User: My target is the phosphopantetheine-binding protein from Chromobacterium piscinae: MEQIQPAARLIDDLYADSMELLEMVMLLNDEFGIEIGAADVVGMRTVADVGEAVARHVKKAPTLGLEMMAAK

My starting minibinder is: SALEIALYYLKQMVVSPDPYPALVALISVEENASSKDKRIIRKIIKELIKGYKKSKKSFFKTLRKLRKKYIGIPN

How does it sit?

Advisor: The structures and binding effects here are computed predictions, not laboratory measurements. Binder helices 2 and 3 cover target Met19, Leu22 and Met26, while binder Lys38, Lys46 and Lys53 form salt bridges with target Glu35, Asp30 and Glu23, respectively. This design is our reference until a variant beats it.

User: Binder Ile45 and Lys46 both touch target Met26. Would Ile45Lys with Lys46Glu strengthen the grip?

Advisor: No, the predicted grip weakens, and no reliable pose emerges. Glu46 may repel target Asp30, while Lys45 puts charge against a greasy methionine.

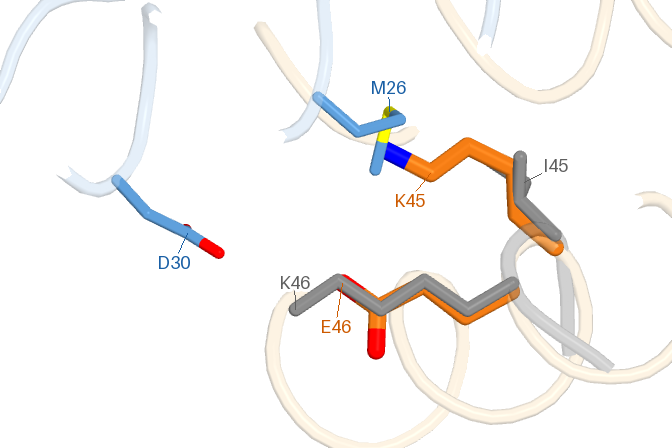
Lys46Glu and Ile45Lys overlaid on the earlier pose by target Met26 and Asp30, with old side chains gray, new ones orange and target residues blue. Dashes in these pictures mark polar contacts in a single prediction; only those that persist from model to model count as bonds in the text.

User: Binder Tyr20 touches target Ser18, Met19 and Leu22; Val24 meets target Ala38; Ile49 meets target Leu22 and Glu23. Is Tyr20Arg, Val24Ile, Ile49Tyr a weaker or stronger partner?

Advisor: Weaker, the predictions suggest. Its placement is uncertain, so contacts cannot explain why.

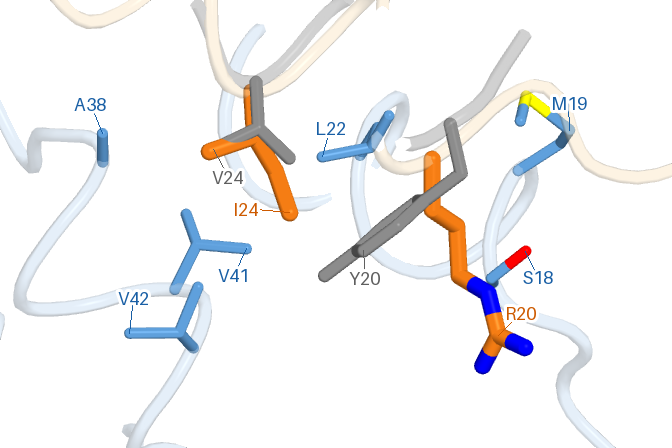
Tyr20Arg and Val24Ile overlaid on the earlier pose near target Met19, Leu22 and Ala38.

User: Binder Lys53 touches target Glu20 and Glu23. Would Lys53Ile with Tyr20Phe lose grip?

Advisor: No, the predicted grip is about the same, though the pose is doubtful. That salt bridge may be dispensable here. The reference stays.

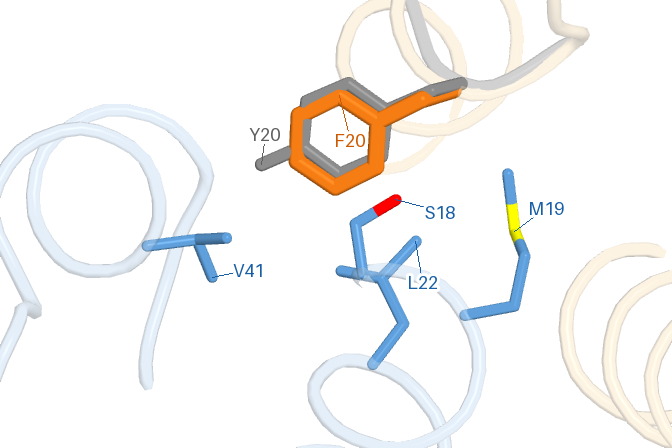
Tyr20Phe near target Ser18, Met19 and Leu22.

User: Binder Leu23 rests on target Met19 and Leu22, and Ile27 on target Gly37. Would Leu23Phe with Ile27Val strengthen binding?

Advisor: No, predicted binding weakens. Both remain hydrophobic, so shape may matter, but there is no dependable pose to check.

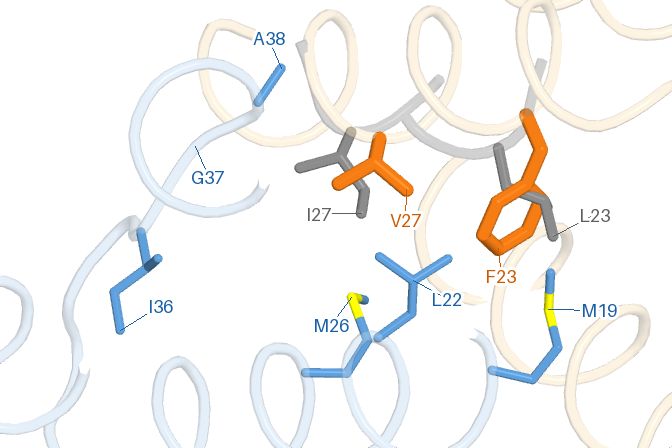
Ile27Val and Leu23Phe overlaid on the earlier pose near target Met19, Leu22 and Gly37.

User: Binder Tyr52 touches target Met19. Is Tyr52Val, with Tyr20Trp and Ile27Asp, weaker or stronger?

Advisor: Weaker in the model, with no settled pose. Burying aspartate's charge could be one cost.

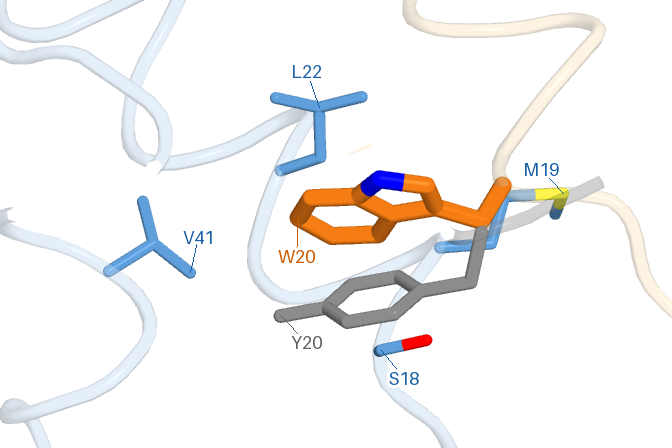
Tyr20Trp near target Ser18, Met19 and Leu22.

User: Would Tyr20Leu with Lys46Arg, at the bridge to target Asp30, lose grip?

Advisor: Yes, it is expected to loosen. The positive charge survives, and the uncertain pose leaves the cause open.

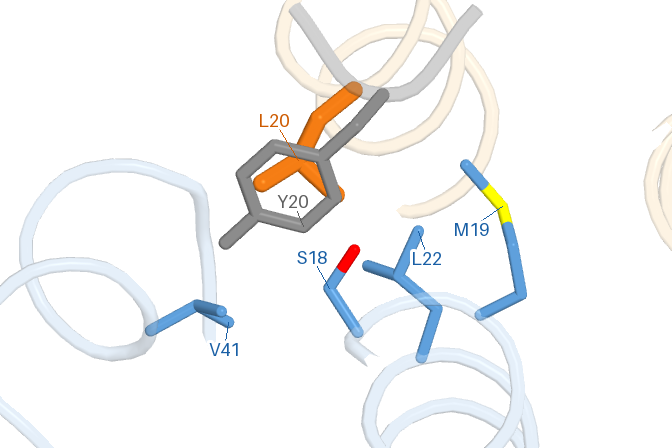
Tyr20Leu near target Ser18, Met19 and Leu22.

User: Binder Leu3 and Ser16 make no steady target contact. Would Leu3Ile with Ser16Gly strengthen the grip?

Advisor: Yes, predicted binding strengthens greatly, making this the reference. Neither new residue makes steady contact, but the pose shifts. Binder Met13 now packs against target Ser18 and Met19, with a backbone hydrogen bond to Ser18. Binder Tyr20 and Leu23 leave target Met19. Glycine may let the loop settle differently, though neither mutation is tested alone.

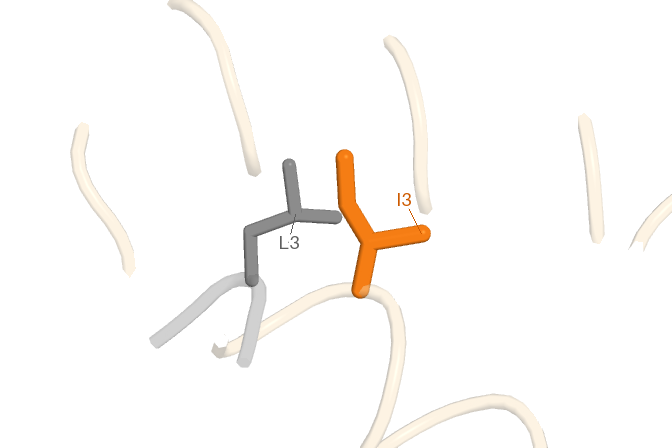
Leu3Ile, with the old binder overlaid on the new pose and no target residue close enough to draw.

User: Binder Tyr20 now touches target Ile11 and Leu21, Glu30 sits near target Glu35, and Asp18 has no steady contact. Is Asp18Gln, Tyr20Phe, Glu30Phe weaker or stronger?

Advisor: Stronger, by prediction, and it becomes the reference. Binder Phe20 adds target Asp17 and Ser18 to its contacts, Phe30 lies against target Glu35, and Gln18 stays clear. Relieving repulsion between the glutamates plausibly helps.

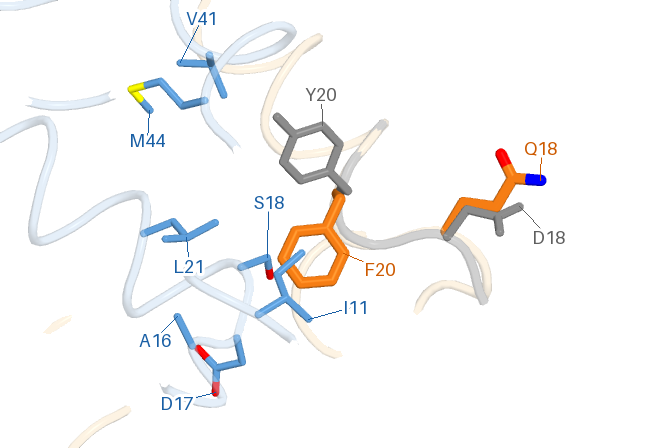
Tyr20Phe and Asp18Gln with target Ile11, Asp17, Ser18 and Leu21.

User: Binder Ile27 now touches target Gly37, Ala38 and Val41, and Ile49 touches target Leu22 and Glu23. Would Ile27Trp with Ile49Arg lose grip?

Advisor: Yes, the predicted loss is large. Binder Trp27 reaches target Leu22, Val25 and Met26 and hydrogen-bonds to the target's Ile36 backbone. Binder Arg49 pairs with target Glu23 but leaves Leu22, and binder Phe30 and Lys38 lose their holds on target Glu35. The added bulk may unseat neighboring contacts.

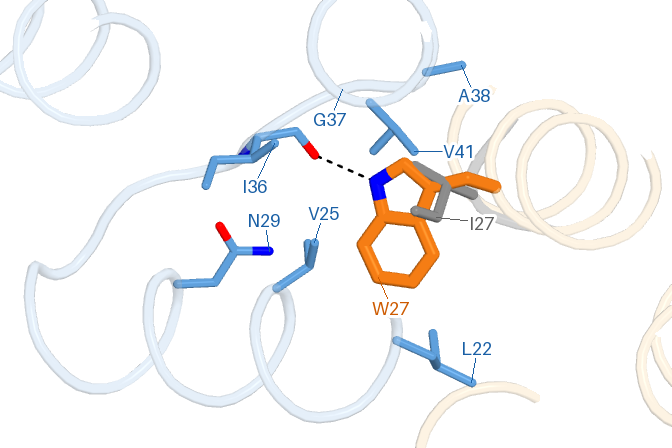
Ile27Trp among target Leu22, Val25, Ile36 and Gly37.

User: Binder Phe30 touches target Glu35, while Ala2 and Lys50 have no steady partner. Would Ala2Pro, Phe30Glu, Lys50Ile strengthen binding?

Advisor: No, modelled binding is far weaker, without a trustworthy pose. Restoring the glutamate may restore the repulsion.

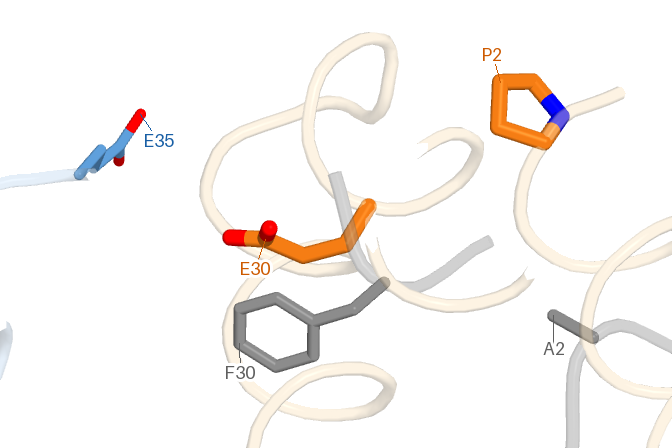
Phe30Glu and Ala2Pro, with target Glu35.

User: Binder Leu23 touches target Leu21, Leu22 and Val41, and Lys38 bridges to target Glu35. Is Leu23Ile with Lys38Pro weaker or stronger?

Advisor: Much weaker, as predicted. Binder Ile23 touches only target Ser18 and Leu21. Binder Pro38 and Phe30 lose target Glu35, although binder Arg42 takes over the bridge. Proline may also distort helix 3.

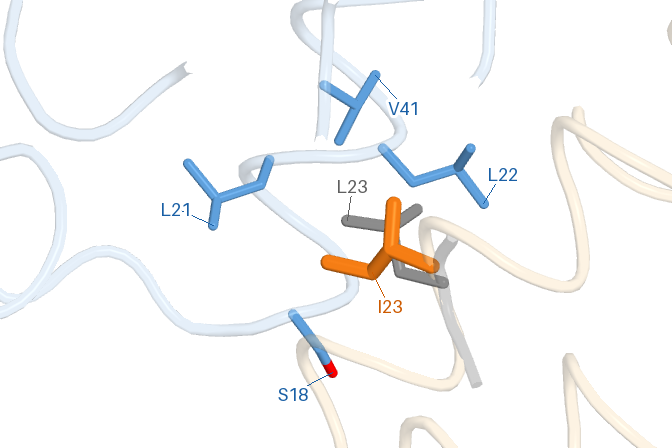
Leu23Ile near target Ser18, Leu21, Leu22 and Val41.

User: Binder Met13 touches target Ser18, Met19 and Leu22. Would Met13Leu, with Ile27Leu beside target Val41, lose grip?

Advisor: Yes, the computed grip loosens. Binder Leu27 keeps the same partners, but Leu13 retains only target Met19, and binder Phe20 slips off target Ile11. Methionine's longer, flexible chain probably fits better.

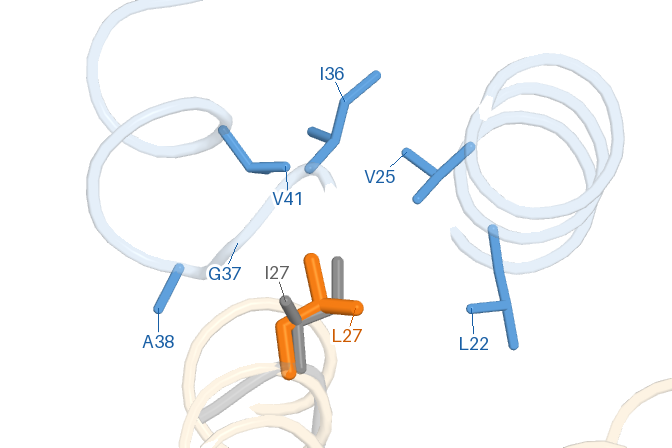
Ile27Leu near target Gly37, Ala38 and Val41.

User: Binder Glu31 hydrogen-bonds to the backbone of target Ala38, and Tyr52 to target Asp17. Would Glu31Arg with Tyr52Glu strengthen binding?

Advisor: No, predicted binding drops sharply, and the pose is unresolved. Arginine cannot accept that backbone hydrogen bond, and Glu52 may repel target Asp17.

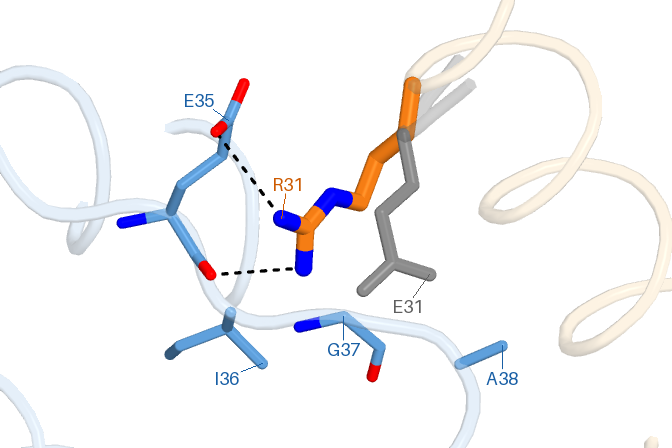
Glu31Arg near target Glu35, Gly37 and Ala38.

User: Is Phe30Tyr with Glu31Tyr, at those contacts with target Glu35 and Ala38, weaker or stronger?

Advisor: Weaker, the model suggests. Binder Tyr30 only grazes target Asn29 and Glu35. Binder Tyr31 lies against target Glu35 and Gly37 but lacks the backbone hydrogen bond, a likely cost.

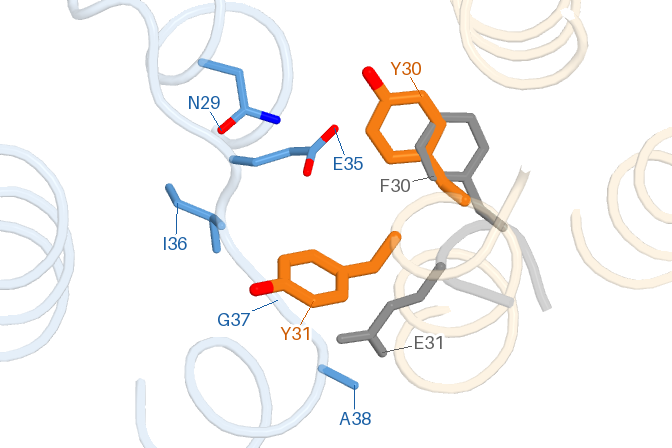
Glu31Tyr and Phe30Tyr near target Asn29, Glu35, Gly37 and Ala38.

User: Binder Tyr52 holds target Asp17 and Met19, and Lys53 holds target Glu23. Would Tyr52Asn with Lys53Gln lose grip?

Advisor: Yes, it is predicted to loosen. Neither replacement makes steady contact, and binder Ile49 leaves target Leu22. Asparagine is probably too short, and glutamine lacks the charge.

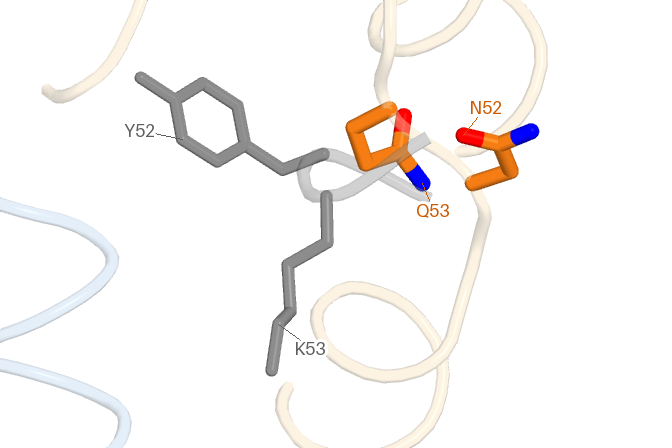
Tyr52Asn and Lys53Gln, with the old binder overlaid on the new pose and no target residue within drawing range.

User: Binder Val14 touches target Met19, Leu48 skims it, and Ser28 skims target Ala38. Would Val14Ile, Ser28Pro, Leu48Gln strengthen binding?

Advisor: No, expected binding is far weaker. Those contacts persist, but the pose shifts, and binder Glu31 loses its hydrogen bond and approaches the like charge of target Glu35. Proline may bend helix 2.

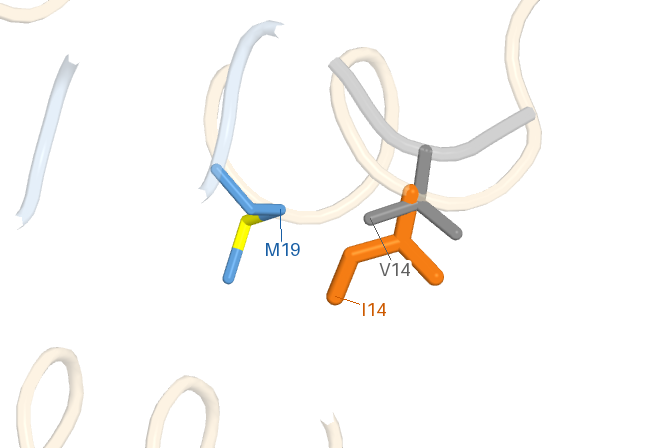
Val14Ile beside target Met19.

User: Binder Leu23 touches target Leu21, Leu22 and Val41, while Ile71 has no steady contact. Is Leu23Tyr with Ile71Leu weaker or stronger?

Advisor: Stronger in the predictions, so it becomes the reference. Binder Tyr23 keeps those partners and adds target Val25, while binder Val24 gains target Val41. Leu71 stays clear, so the ring filling this hydrophobic patch is the likelier cause.

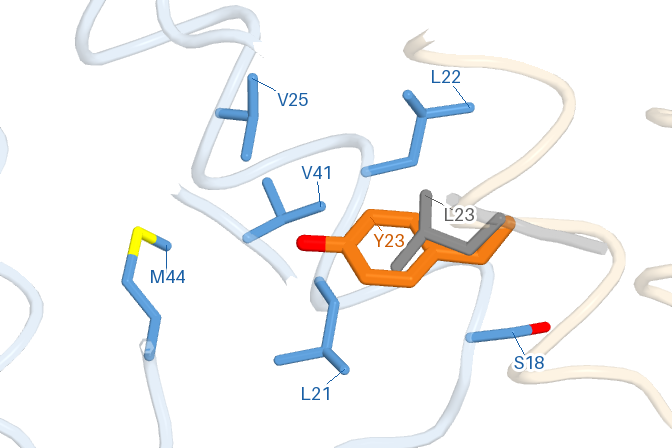
Leu23Tyr among target Leu21, Leu22, Val25 and Val41.

User: Binder Phe20 touches target Ile11, Asp17, Ser18 and Leu21; Ser28 grazes target Ala38; Glu4 has no steady contact. Would Glu4Ala, Phe20Met, Ser28Ala lose grip?

Advisor: No, the predicted grip holds about level, and the reference stays. Binder Met20 keeps the same partners, suggesting methionine can replace the ring here.

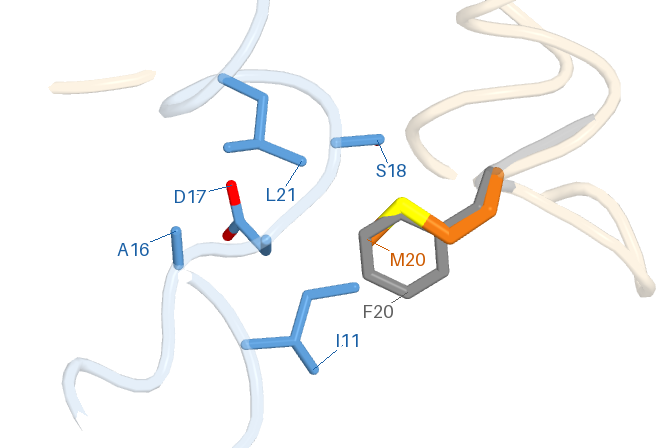
Phe20Met near target Ile11, Asp17, Ser18 and Leu21.

User: Binder Arg42 touches target Met26, and Phe59 touches target Met19. Would Arg42Met and Phe59Ile, with Phe20Met, strengthen binding?

Advisor: No, modelled binding weakens. Binder Met42 only brushes target Asp30, Ile59 loses contact, Met20 keeps just target Ser18 and Leu21, and binder Met13 loses its hydrogen bond. Since Phe20Met is tolerated in the previous variant, the other mutations seem likelier causes.

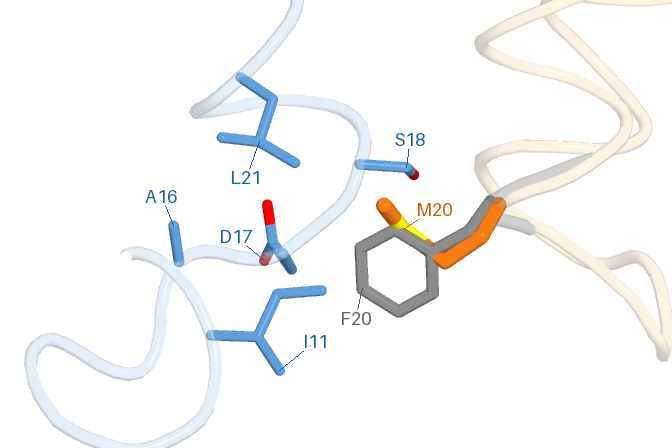
Phe20Met beside target Ile11, Asp17, Ser18 and Leu21.

User: Which design is best overall?

Advisor: The one carrying Leu3Ile, Ser16Gly, Asp18Gln, Tyr20Phe, Leu23Tyr, Glu30Phe and Ile71Leu. It is predicted to bind far better than the start, with a confidently modelled interface: SAIEIALYYLKQMVVGPQPFPAYVALISVFENASSKDKRIIRKIIKELIKGYKKSKKSFFKTLRKLRKKYLGIPN

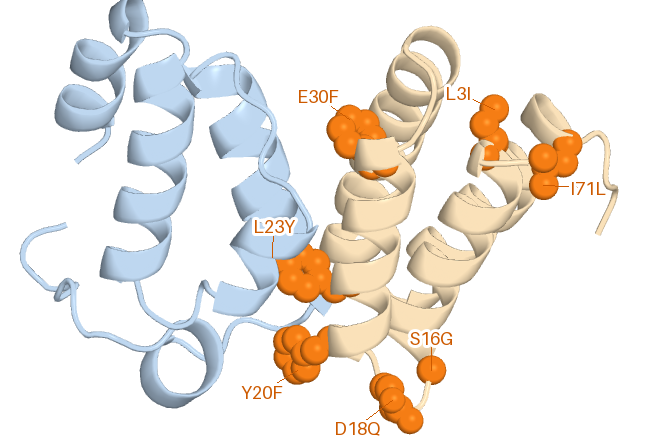
The final complex, with the target pale blue, the binder pale orange and side chains that differ from the start as orange spheres.

User: What does this target want from a binder?

Advisor: The predictions favor well-fitted hydrophobic side chains over target Met19, Leu21, Leu22, Val25 and Val41: methionine at binder position 13, phenylalanine or methionine at 20, tyrosine at 23, isoleucine at 27 and 49, and phenylalanine at 59. They also favor the pose that arrives with binder Ile3 and Gly16.

Around that patch, they favor binder Glu31 hydrogen-bonding to target Ala38, Tyr52 reaching target Asp17, Phe30 against target Glu35, and lysines 38, 46 and 53 facing the target's acids. They disfavor negative charge near those acids, prolines within the contacting helices, and bulk that displaces existing contacts. Because the mutations come in groups, each single-position preference remains an inference.